Q: What is the target, and where does the binder sit on it? The binder is an antibody Fv, and these are the sequences.

Target: MTALKMMDNVEKAIMGLAVMPQKCPLVTDERLAMMGYRKLFVKNYIVFFTINEKSKVVDIERILYARRDWRHII

Starting Fv: VH: EVQLVESGAEVKKPGSSVKVSCKASGGFFSFIPISWVRQAPGQGLEWMGRIAGYSRVARYAQKFQGRVTITADESTSTAYMELSSLRSEDTAVYYCAREPIILFGIGFDYWGQGTTVTVSS VL: QSALTQPASVSGSLGQSVTISCTGTSSDVGFDNLFSWYQQHPGKAPNLMIYDTNRPSGVSNRFSGSKSGNTASLTISGLQAEDEADYYCSSDLLIGTVVFGGGTKLTVL

Modelled complex:
């Protein structure tokens, strides 16, 4: 899969967060969860984000290549 | 080819602010996180903060919280770092650096050439 | 002050191997212990040598990285004069901050 196609897939998934972003789980790390960090998996990538409840904006904090089976431990 | 080109050297007085630019070439700017790292003379590397890809949310090291502002201008593919209330200990070389989205791990695979900021009275 | 501990200096003779260590606390190393290593020659920007335990394209296979627990190691084999530089490790806390070690000056004898 080319870098452009993967970025398109990630962008589409991010656009989907406009609808009920709270359905995405908080990260497992207690400190980051208390800061409101949530996770969304897109193929082999993980998108970390927060929700600004006052502005109703989803803030994309980081996009990383997911290592190993992070689905079960992050 | 990815290149990060920073603005020229600055000489500043204590109490003023400095704004360093970092122009990226090579595409994908909107997806690329940009970090700022400084190095005082004879000292090590110190991470200051990052502006995220896409959303352009900025996060800062606690030491700089309240004094640093990192921004990006998508139309010119340029990131900026502004440090306020300058002191002599802010004298350093300021680097911009990018994180790869596609590679495993965390690392800064491309760096700017560095901007020397000298704070003196 | 650095949260990652590196020796201040190491030395080795031409053709020998050296290893530079980098140790953090559990809070400084992050969830998946993601370390990186950089080489910096005087007056130049740092250059990425190792990300996690992998070499970027274009980096000599004389450079290798390993990790165990909260400790990462950079090994340089077949020392050459141009390897004389400062070396920094870094750790990413996955989300949020990046921390650097204090740096190690490598002298090639």
């Amino acid at each position: 899969m080319t870098a452009l196609k993967m970025m398109d897939n990630v962008e589409k998934a991010i656009m989907g967060l406009a609808v009920m972003p709270q359905k995405c789980p908080l990260v497992t790390d207690e400190r980051l969860a208390m800061m409101g960090y949530r996770k969304l998996f897109v193929k082999n990538y993980i998108v970390f984000f927060t929700i600004n409840e006052k502005s109703k904006v989803v803030d994309i904090e980081r996009i990383l290549y997911a290592r190993r089976d992070w689905r079960h431990i992050i | 080819e990815v290149q990060l080109v920073e603005s020229g050297a600055e000489v500043k007085k204590p109490g003023s602010s400095v704004k360093v630019s970092c122009k990226a070439s090579g595409g994908f700017f909107s997806f690329i996180p940009i970090s700022w790292v400084r190095q005082a003379p004879g000292q090590g590397l110190e991470w200051m903060g990052r502006i995220a890809g896409y959303s352009r949310v900025a996060r800062y090291a606690q030491k700089f919280q309240g004094r640093v502002t990192i921004t990006a201008d998508e139309s010119t593919s340029t990131a900026y770092m502004e440090l306020s209330s300058l002191r002599s200990e802010d004298t350093a070389v300021y680097y911009c650096a990018r994180e790869p989205i596609i590679l495993f791990g965390i690392g800064f695979d491309y760096w700017g050439q560095g901007t020397t900021v000298t704070v003196s009275s | 002050q650095s949260a990652l501990t590196q020796p201040a200096s190491v030395s080795g003779s031409l053709g020998q191997s050296v290893t530079i260590s980098c140790t953090g606390t559990s809070s400084d190393v992050g969830f998946d212990n993601l370390f990186s290593w950089y080489q910096q020659h005087p007056g130049k920007a740092p250059n990425l040598m190792i990300y996690d335990t992998n070499r970027p394209s274009g980096v000599s296979n004389r450079f290798s990285g390993s990790k165990s627990g909260n400790t990462a190691s950079l090994t340089i084999s077949g020392l050459q004069a141009e390897d004389e530089a400062d070396y920094y490790c870094s750790s990413d806390l996955l989300i949020g901050t990046v921390v650097f070690g204090g740096g190690t000056k490598l002298t090639v004898l």

A: It is a RelE/ParE family toxin from a type II toxin-antitoxin system in Bacillota. The site spans helices bearing Met7, Arg31 and Trp70, strands bearing Phe48 and the stretch from Asp59 to Tyr65, and nearby loops. Numbering is sequential along each chain, and antibody residues are marked heavy-chain or light-chain. All structures and outcomes here are computed, not measured, so real binding may differ.

Q: Is the binder worse after heavy-chain Ser55Phe + Ile106Val?

A: Yes, it is predicted to bind worse, so the start remains the working design. Heavy-chain Ser55 in CDR-H2 hydrogen-bonds to the backbone of target Ile60, while heavy-chain Ile106 in CDR-H3 grazes target Arg62 and Arg67. The variant cannot be placed reliably. Losing the serine hydroxyl for a bulky ring may hurt, but neither swap is isolated.

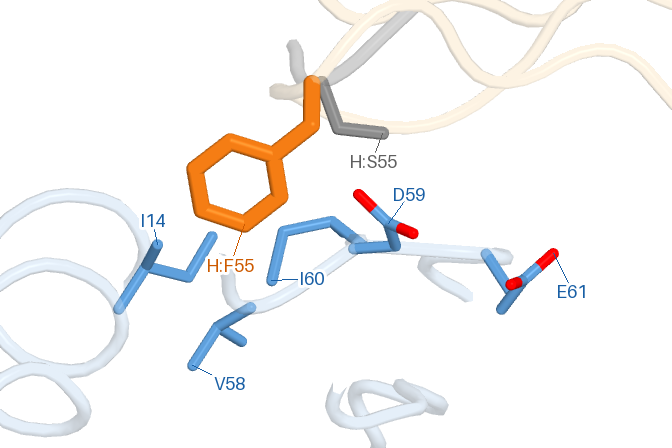
Heavy-chain Ser55Phe is overlaid on the earlier pose near target Asp59, Ile60 and Glu61, with the old side chain gray, the new one orange and target residues blue. In every panel, a dashed line is a polar contact in that particular model; the discussion ignores those that don't recur across predictions.

Q: Which way does heavy-chain Leu103Gly shift affinity?

A: Upward, by prediction, and the working design takes it. This CDR-H3 leucine only brushes target Tyr65, and glycine brushes target Tyr45 and Tyr65. Light-chain Asp32 gains a hydrogen bond to target Trp70, while light-chain Asp52 loses its packing against target Arg67. Shedding a little-used side chain may let the loop settle better.

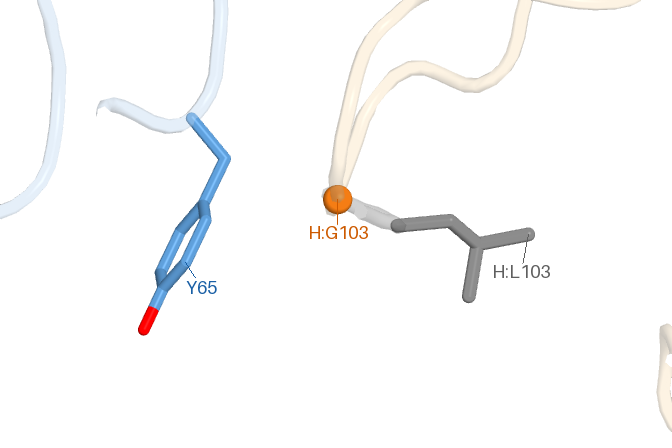
Heavy-chain Leu103Gly is shown beside target Tyr65.

Q: Is heavy-chain Arg50Tyr + light-chain Phe31Ser a neutral change?

A: No, it is predicted to be severely detrimental. Heavy-chain Arg50 in CDR-H2 lies near the like charge of target Arg62, and light-chain Phe31 in CDR-L1 rests on target Trp70, Ile73 and Ile74. Serine would cover less of that hydrophobic patch, but no dependable complex emerges, and either swap could be responsible.

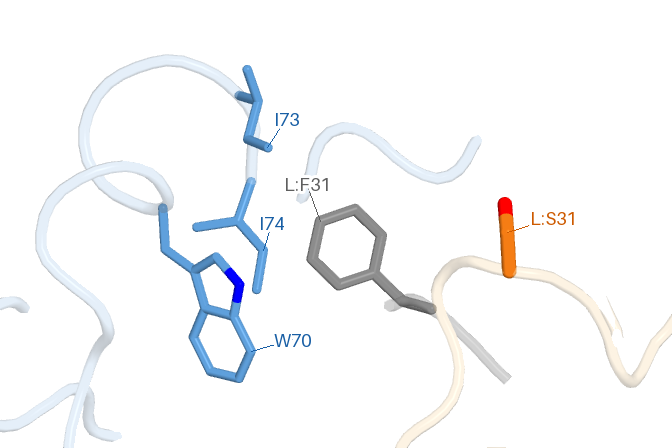
Light-chain Phe31Ser is overlaid on the earlier pose near target Trp70, Ile73 and Ile74.

Q: Would dropping heavy-chain Phe31Tyr + Ile101Met mean missing a better binder?

A: No, predicted binding is about the same, so neither is kept. In CDR-H1, tyrosine retains phenylalanine's contacts with target Met7 and Glu11 and hydrogen-bonds to the latter. In CDR-H3, isoleucine skims target Met7, and methionine skims that and target Ala3. Heavy-chain Ile102 also gains packing, yet these additions bring no clear benefit.

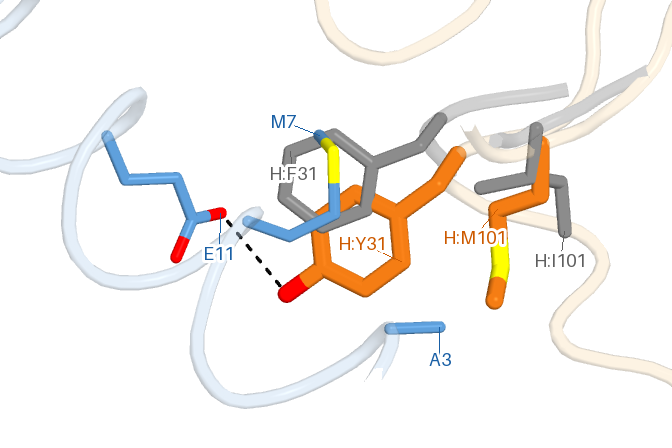
Heavy-chain Phe31Tyr + Ile101Met is shown with target Ala3, Met7 and Glu11.

Q: Does heavy-chain Gly103Asn make a worse binder than the working design?

A: Yes, far worse in the prediction. Glycine lies lightly against target Tyr45 and Tyr65, whereas the asparagine variant has no trustworthy placement. The loop may lack room for a side chain here, particularly a polar one.

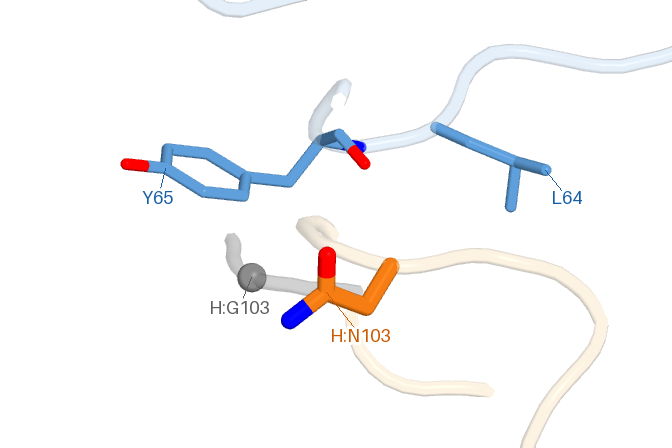
Heavy-chain Gly103Asn is overlaid on the earlier pose near target Leu64 and Tyr65.

Q: Where does heavy-chain Ile101Leu + light-chain Leu93Asp move affinity?

A: Predicted affinity rises, and both swaps are carried forward. Heavy-chain Leu101 turns a glancing contact with target Met7 into real packing, and its backbone hydrogen-bonds to target Tyr45. In CDR-L3, light-chain Leu93 has no steady partner, but aspartate forms a salt bridge with target Arg31 and a backbone hydrogen bond to target Arg62. Heavy-chain Arg50 also gains a hydrogen bond to the backbone of target Glu61. Shape and charge matching may both contribute.

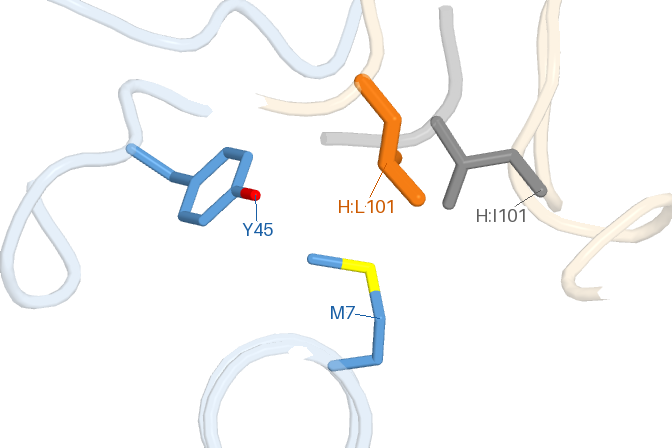
Heavy-chain Ile101Leu is shown with target Met7 and Tyr45.

Q: Is light-chain Phe31Gly + Asp93Glu neutral for binding?

A: No, it is modelled as detrimental. Glycine gives up the ring's contact with target Ile74. The longer glutamate keeps the salt bridge to target Arg31 but loses the backbone bond to target Arg62, and heavy-chain Arg50 loses its hydrogen bond. Any of these losses could matter.

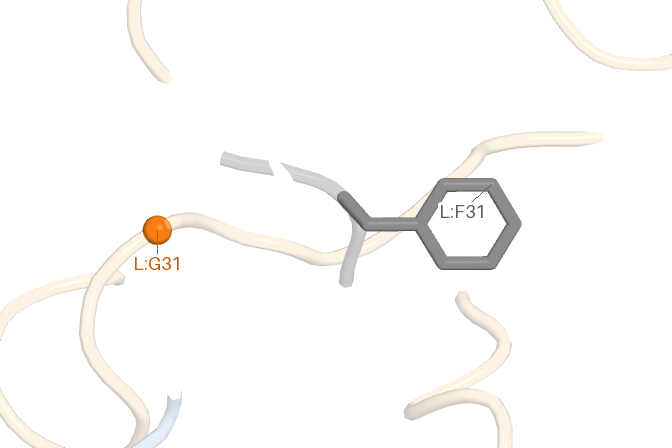
Light-chain Phe31Gly is shown with the old binder laid onto the new pose.

Q: If I skip heavy-chain Leu101Lys + light-chain Leu94Asp, do I miss a better binder?

A: No, predicted binding declines sharply. Heavy-chain Leu101 sits against target Met7, and light-chain Leu94 in CDR-L3 against target Phe48 and Ile74. The new contacts are uncertain, but both swaps put charges where leucines meet hydrophobic surface, which is probably costly.

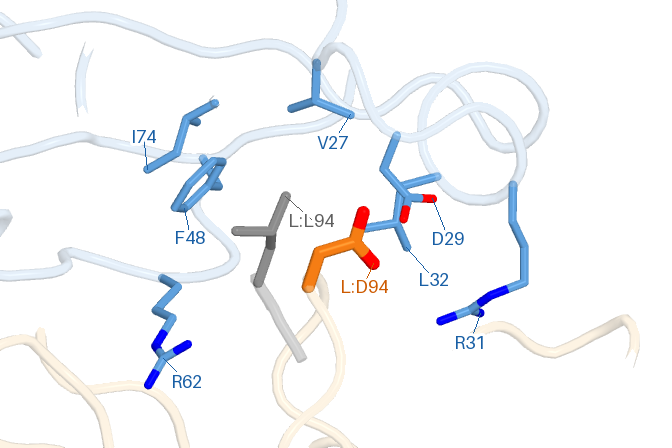
Light-chain Leu94Asp is overlaid on the earlier pose near target Leu32, Phe48, Arg62 and Ile74.

Q: Is binding worse after heavy-chain Gly103Ala?

A: Yes, it is expected to be worse. Alanine, like glycine, only grazes target Tyr65. Despite some new packing elsewhere, light-chain Asp93 loses its salt bridge, heavy-chain Arg50 its hydrogen bond, and heavy-chain Phe28 its contact with target Met7. Even a methyl group seems to shift the wider interface.

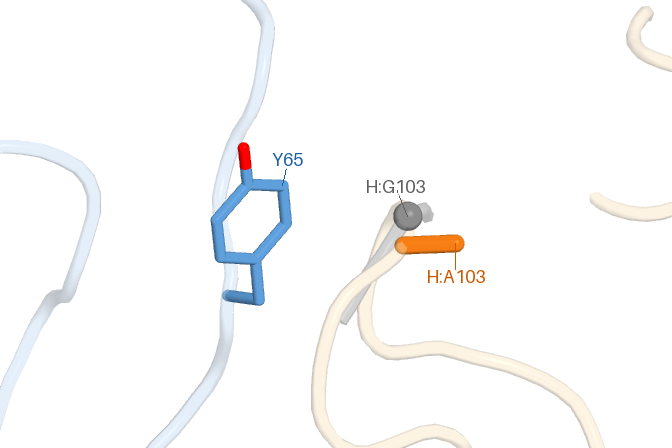
Heavy-chain Gly103Ala is shown beside target Tyr65.

Q: In which direction does heavy-chain Arg50Lys + Leu101Trp take affinity?

A: Downward, as computed. Lysine keeps a positive charge near target Arg62 without arginine's bond to target Glu61. Tryptophan spreads beyond target Met7 onto Met6, Val10 and Tyr45, but loses leucine's backbone bond to that tyrosine. Broader packing apparently does not offset what the pair gives up.

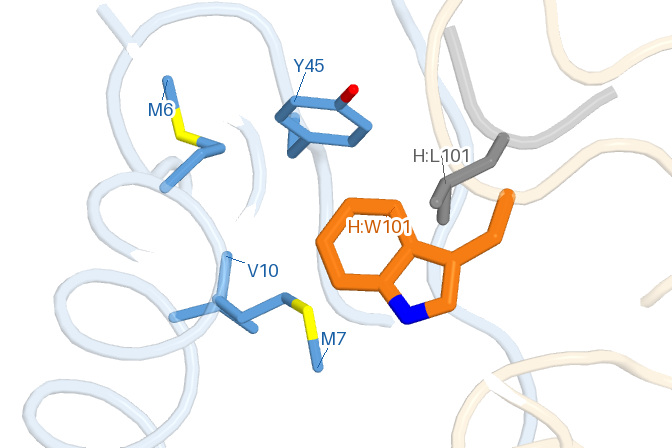
Heavy-chain Leu101Trp is shown with target Met6, Met7, Val10 and Tyr45.

Q: Does heavy-chain Gly103Leu + light-chain Leu94Phe leave binding unchanged?

A: No, the predicted loss is large, and the variant's placement is unreliable. The first swap restores the less favorable leucine near target Tyr65. The second puts a rigid ring where leucine fits against target Phe48 and Ile74. Crowding is plausible at either spot.

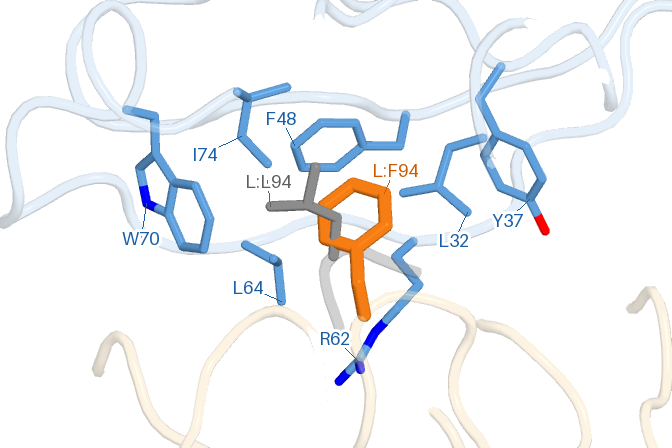
Light-chain Leu94Phe is shown with target Leu32, Phe48, Trp70 and Ile74.

Q: Would leaving out heavy-chain Arg50Tyr, as a single swap, cost me a better binder?

A: No, predicted binding falls steeply, with no credible arrangement of the complex. Arginine hydrogen-bonds to the backbone of target Glu61 despite the nearby positive charge of target Arg62. Tyrosine removes that apparent repulsion, so arginine's reach and hydrogen bonding probably count for more.

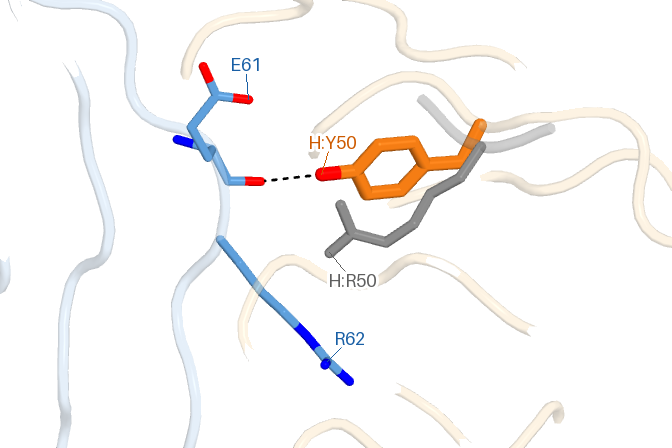
Heavy-chain Arg50Tyr is shown with target Glu61 and Arg62.

Q: Is the heavy-chain Gly103Met variant worse than the working design?

A: Yes, its modelled binding is weaker. Methionine makes fuller contact with target Tyr65 than glycine does, but the light-chain Asp93 salt bridge and heavy-chain Arg50 hydrogen bond disappear, as with alanine. A local gain seems to disturb the fit elsewhere.

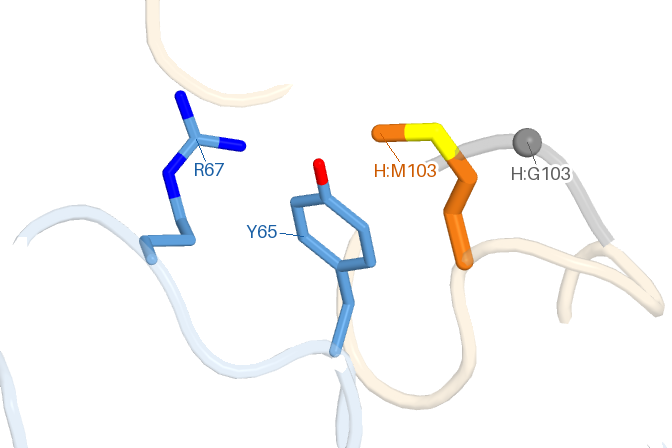
Heavy-chain Gly103Met is shown near target Tyr65 and Arg67, with the old binder laid onto the new pose.

Q: Which way does affinity go with light-chain Leu94Gly?

A: Far downward in the prediction. Leucine nestles against target Phe48 and Ile74 while its backbone hydrogen-bonds to target Arg62. With glycine, no convincing complex appears. This lone swap suggests that the leucine side chain is a hydrophobic anchor.

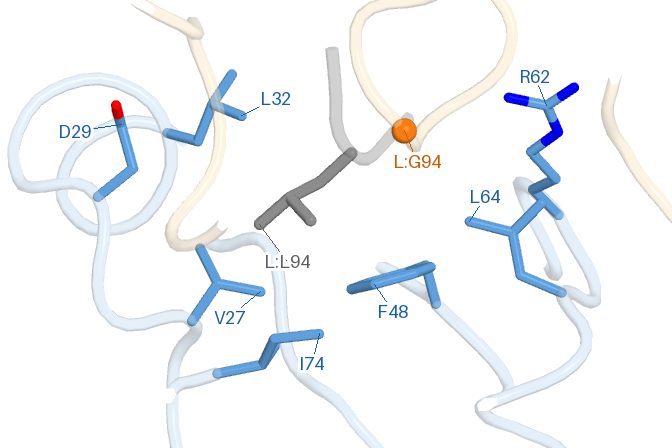
Light-chain Leu94Gly is shown with target Leu32, Phe48, Arg62 and Ile74.

Q: Is heavy-chain Phe28Ser a neutral swap?

A: No, it is expected to weaken binding. This CDR-H1 ring covers target Ala3, Leu4 and Met7, while serine makes no lasting contact. A small polar side chain seems poorly suited to that nonpolar helix face.

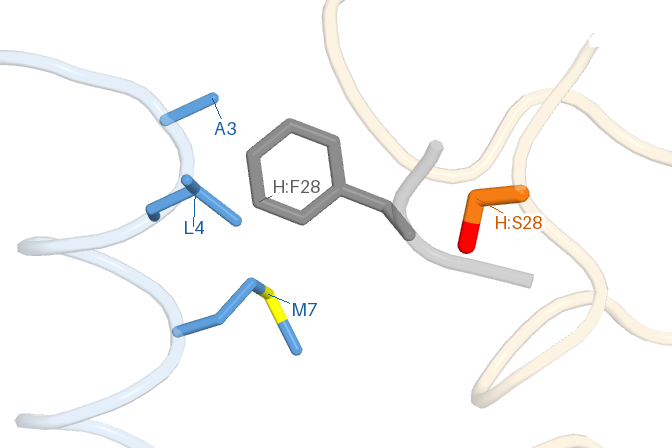
Heavy-chain Phe28Ser is shown with target Ala3, Leu4 and Met7.

Q: Would I miss a better binder by dropping heavy-chain Phe104Val + light-chain Gly30Ser?

A: Yes, it is predicted to bind better, and both swaps join the working design. In CDR-H3, phenylalanine only skims target Tyr65, whereas valine lies against target Arg67 and Trp70. Heavy-chain Gly105 gains a backbone-to-backbone hydrogen bond with target Tyr65, though light-chain Phe31 leaves target Ile74. Light-chain position 30 in CDR-L1 has no steady contact before or after. Valine may let its loop sit closer, but an indirect effect of the serine remains possible.

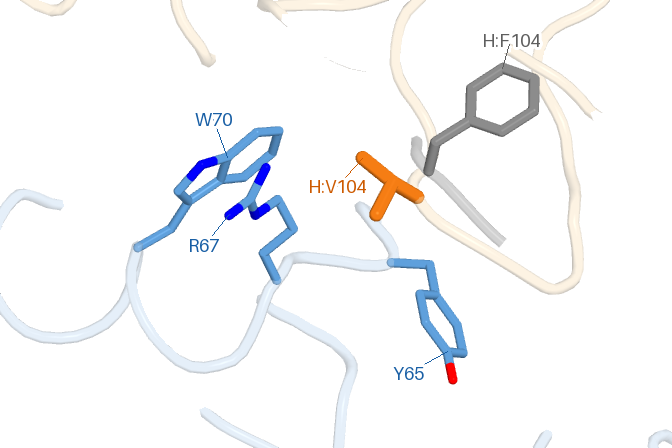
Heavy-chain Phe104Val is shown with target Tyr65, Arg67 and Trp70.

Q: Does heavy-chain Val57Ile make the binder worse?

A: No, predicted binding improves, and the swap is kept. In CDR-H2, valine scarcely reaches target Ile60 and Glu61, while isoleucine rests against target Asp59. Heavy-chain Tyr54 also gains contact with target Ile60. The extra carbon may tighten the fit along this strand.

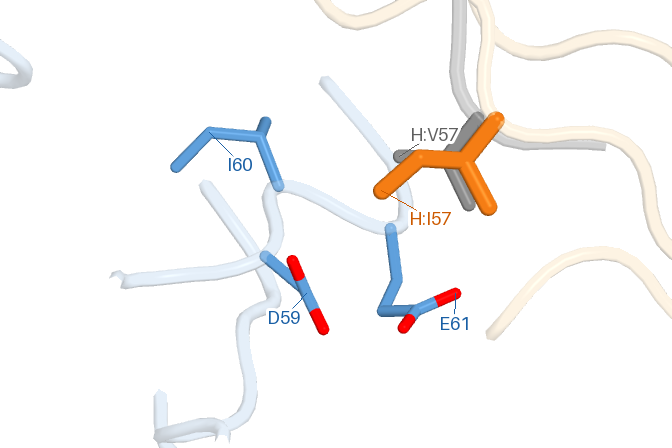
Heavy-chain Val57Ile is shown with target Asp59, Ile60 and Glu61.

Q: Which design ranks best overall?

A: The one carrying heavy-chain Val57Ile + Ile101Leu + Leu103Gly + Phe104Val and light-chain Gly30Ser + Leu93Asp. It is predicted to bind far better than the start, with moderate confidence in the modelled interface.

Its sequence: VH: EVQLVESGAEVKKPGSSVKVSCKASGGFFSFIPISWVRQAPGQGLEWMGRIAGYSRIARYAQKFQGRVTITADESTSTAYMELSSLRSEDTAVYYCAREPLIGVGIGFDYWGQGTTVTVSS VL: QSALTQPASVSGSLGQSVTISCTGTSSDVSFDNLFSWYQQHPGKAPNLMIYDTNRPSGVSNRFSGSKSGNTASLTISGLQAEDEADYYCSSDDLIGTVVFGGGTKLTVL

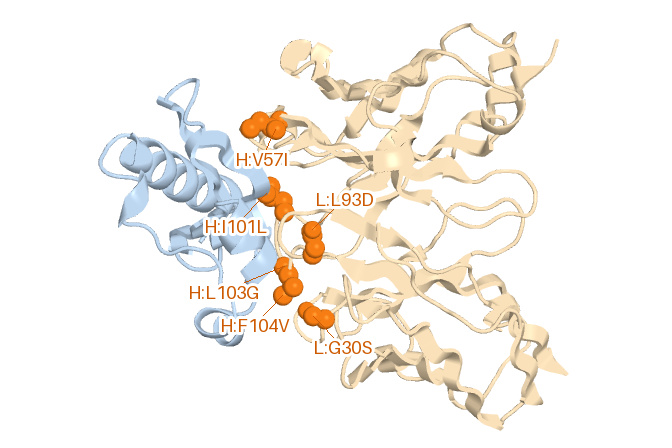
The final complex shows the target in pale blue and the binder in pale orange, with side chains that differ from the start as orange spheres.

Q: What does this target want from a binder?

A: The predictions favor well-fitted hydrophobic side chains: light-chain Leu94 and Ile95 around target Phe48, heavy-chain Phe28 on target Ala3 and Leu4, and heavy-chain Ile57 beside target Asp59. Heavy-chain Leu101 on target Met7 and heavy-chain Val104 on target Trp70 also look suitable, though each arrives with another swap. At heavy-chain position 103, glycine beats every alternative tried.

The favored design also pairs acidic residues with target arginines: light-chain Asp93 with Arg31, heavy-chain Glu99 and light-chain Asp92 with Arg62, and light-chain Asp52 with Arg67. Heavy-chain Arg50 and Ser55 supply hydrogen bonds to the target's strand backbone.

The predictions argue against stripping hydrophobic anchors or putting charges in their place, trading heavy-chain Arg50 for tyrosine, and adding CDR-H3 bulk that gains local packing at the expense of hydrogen bonds or salt bridges.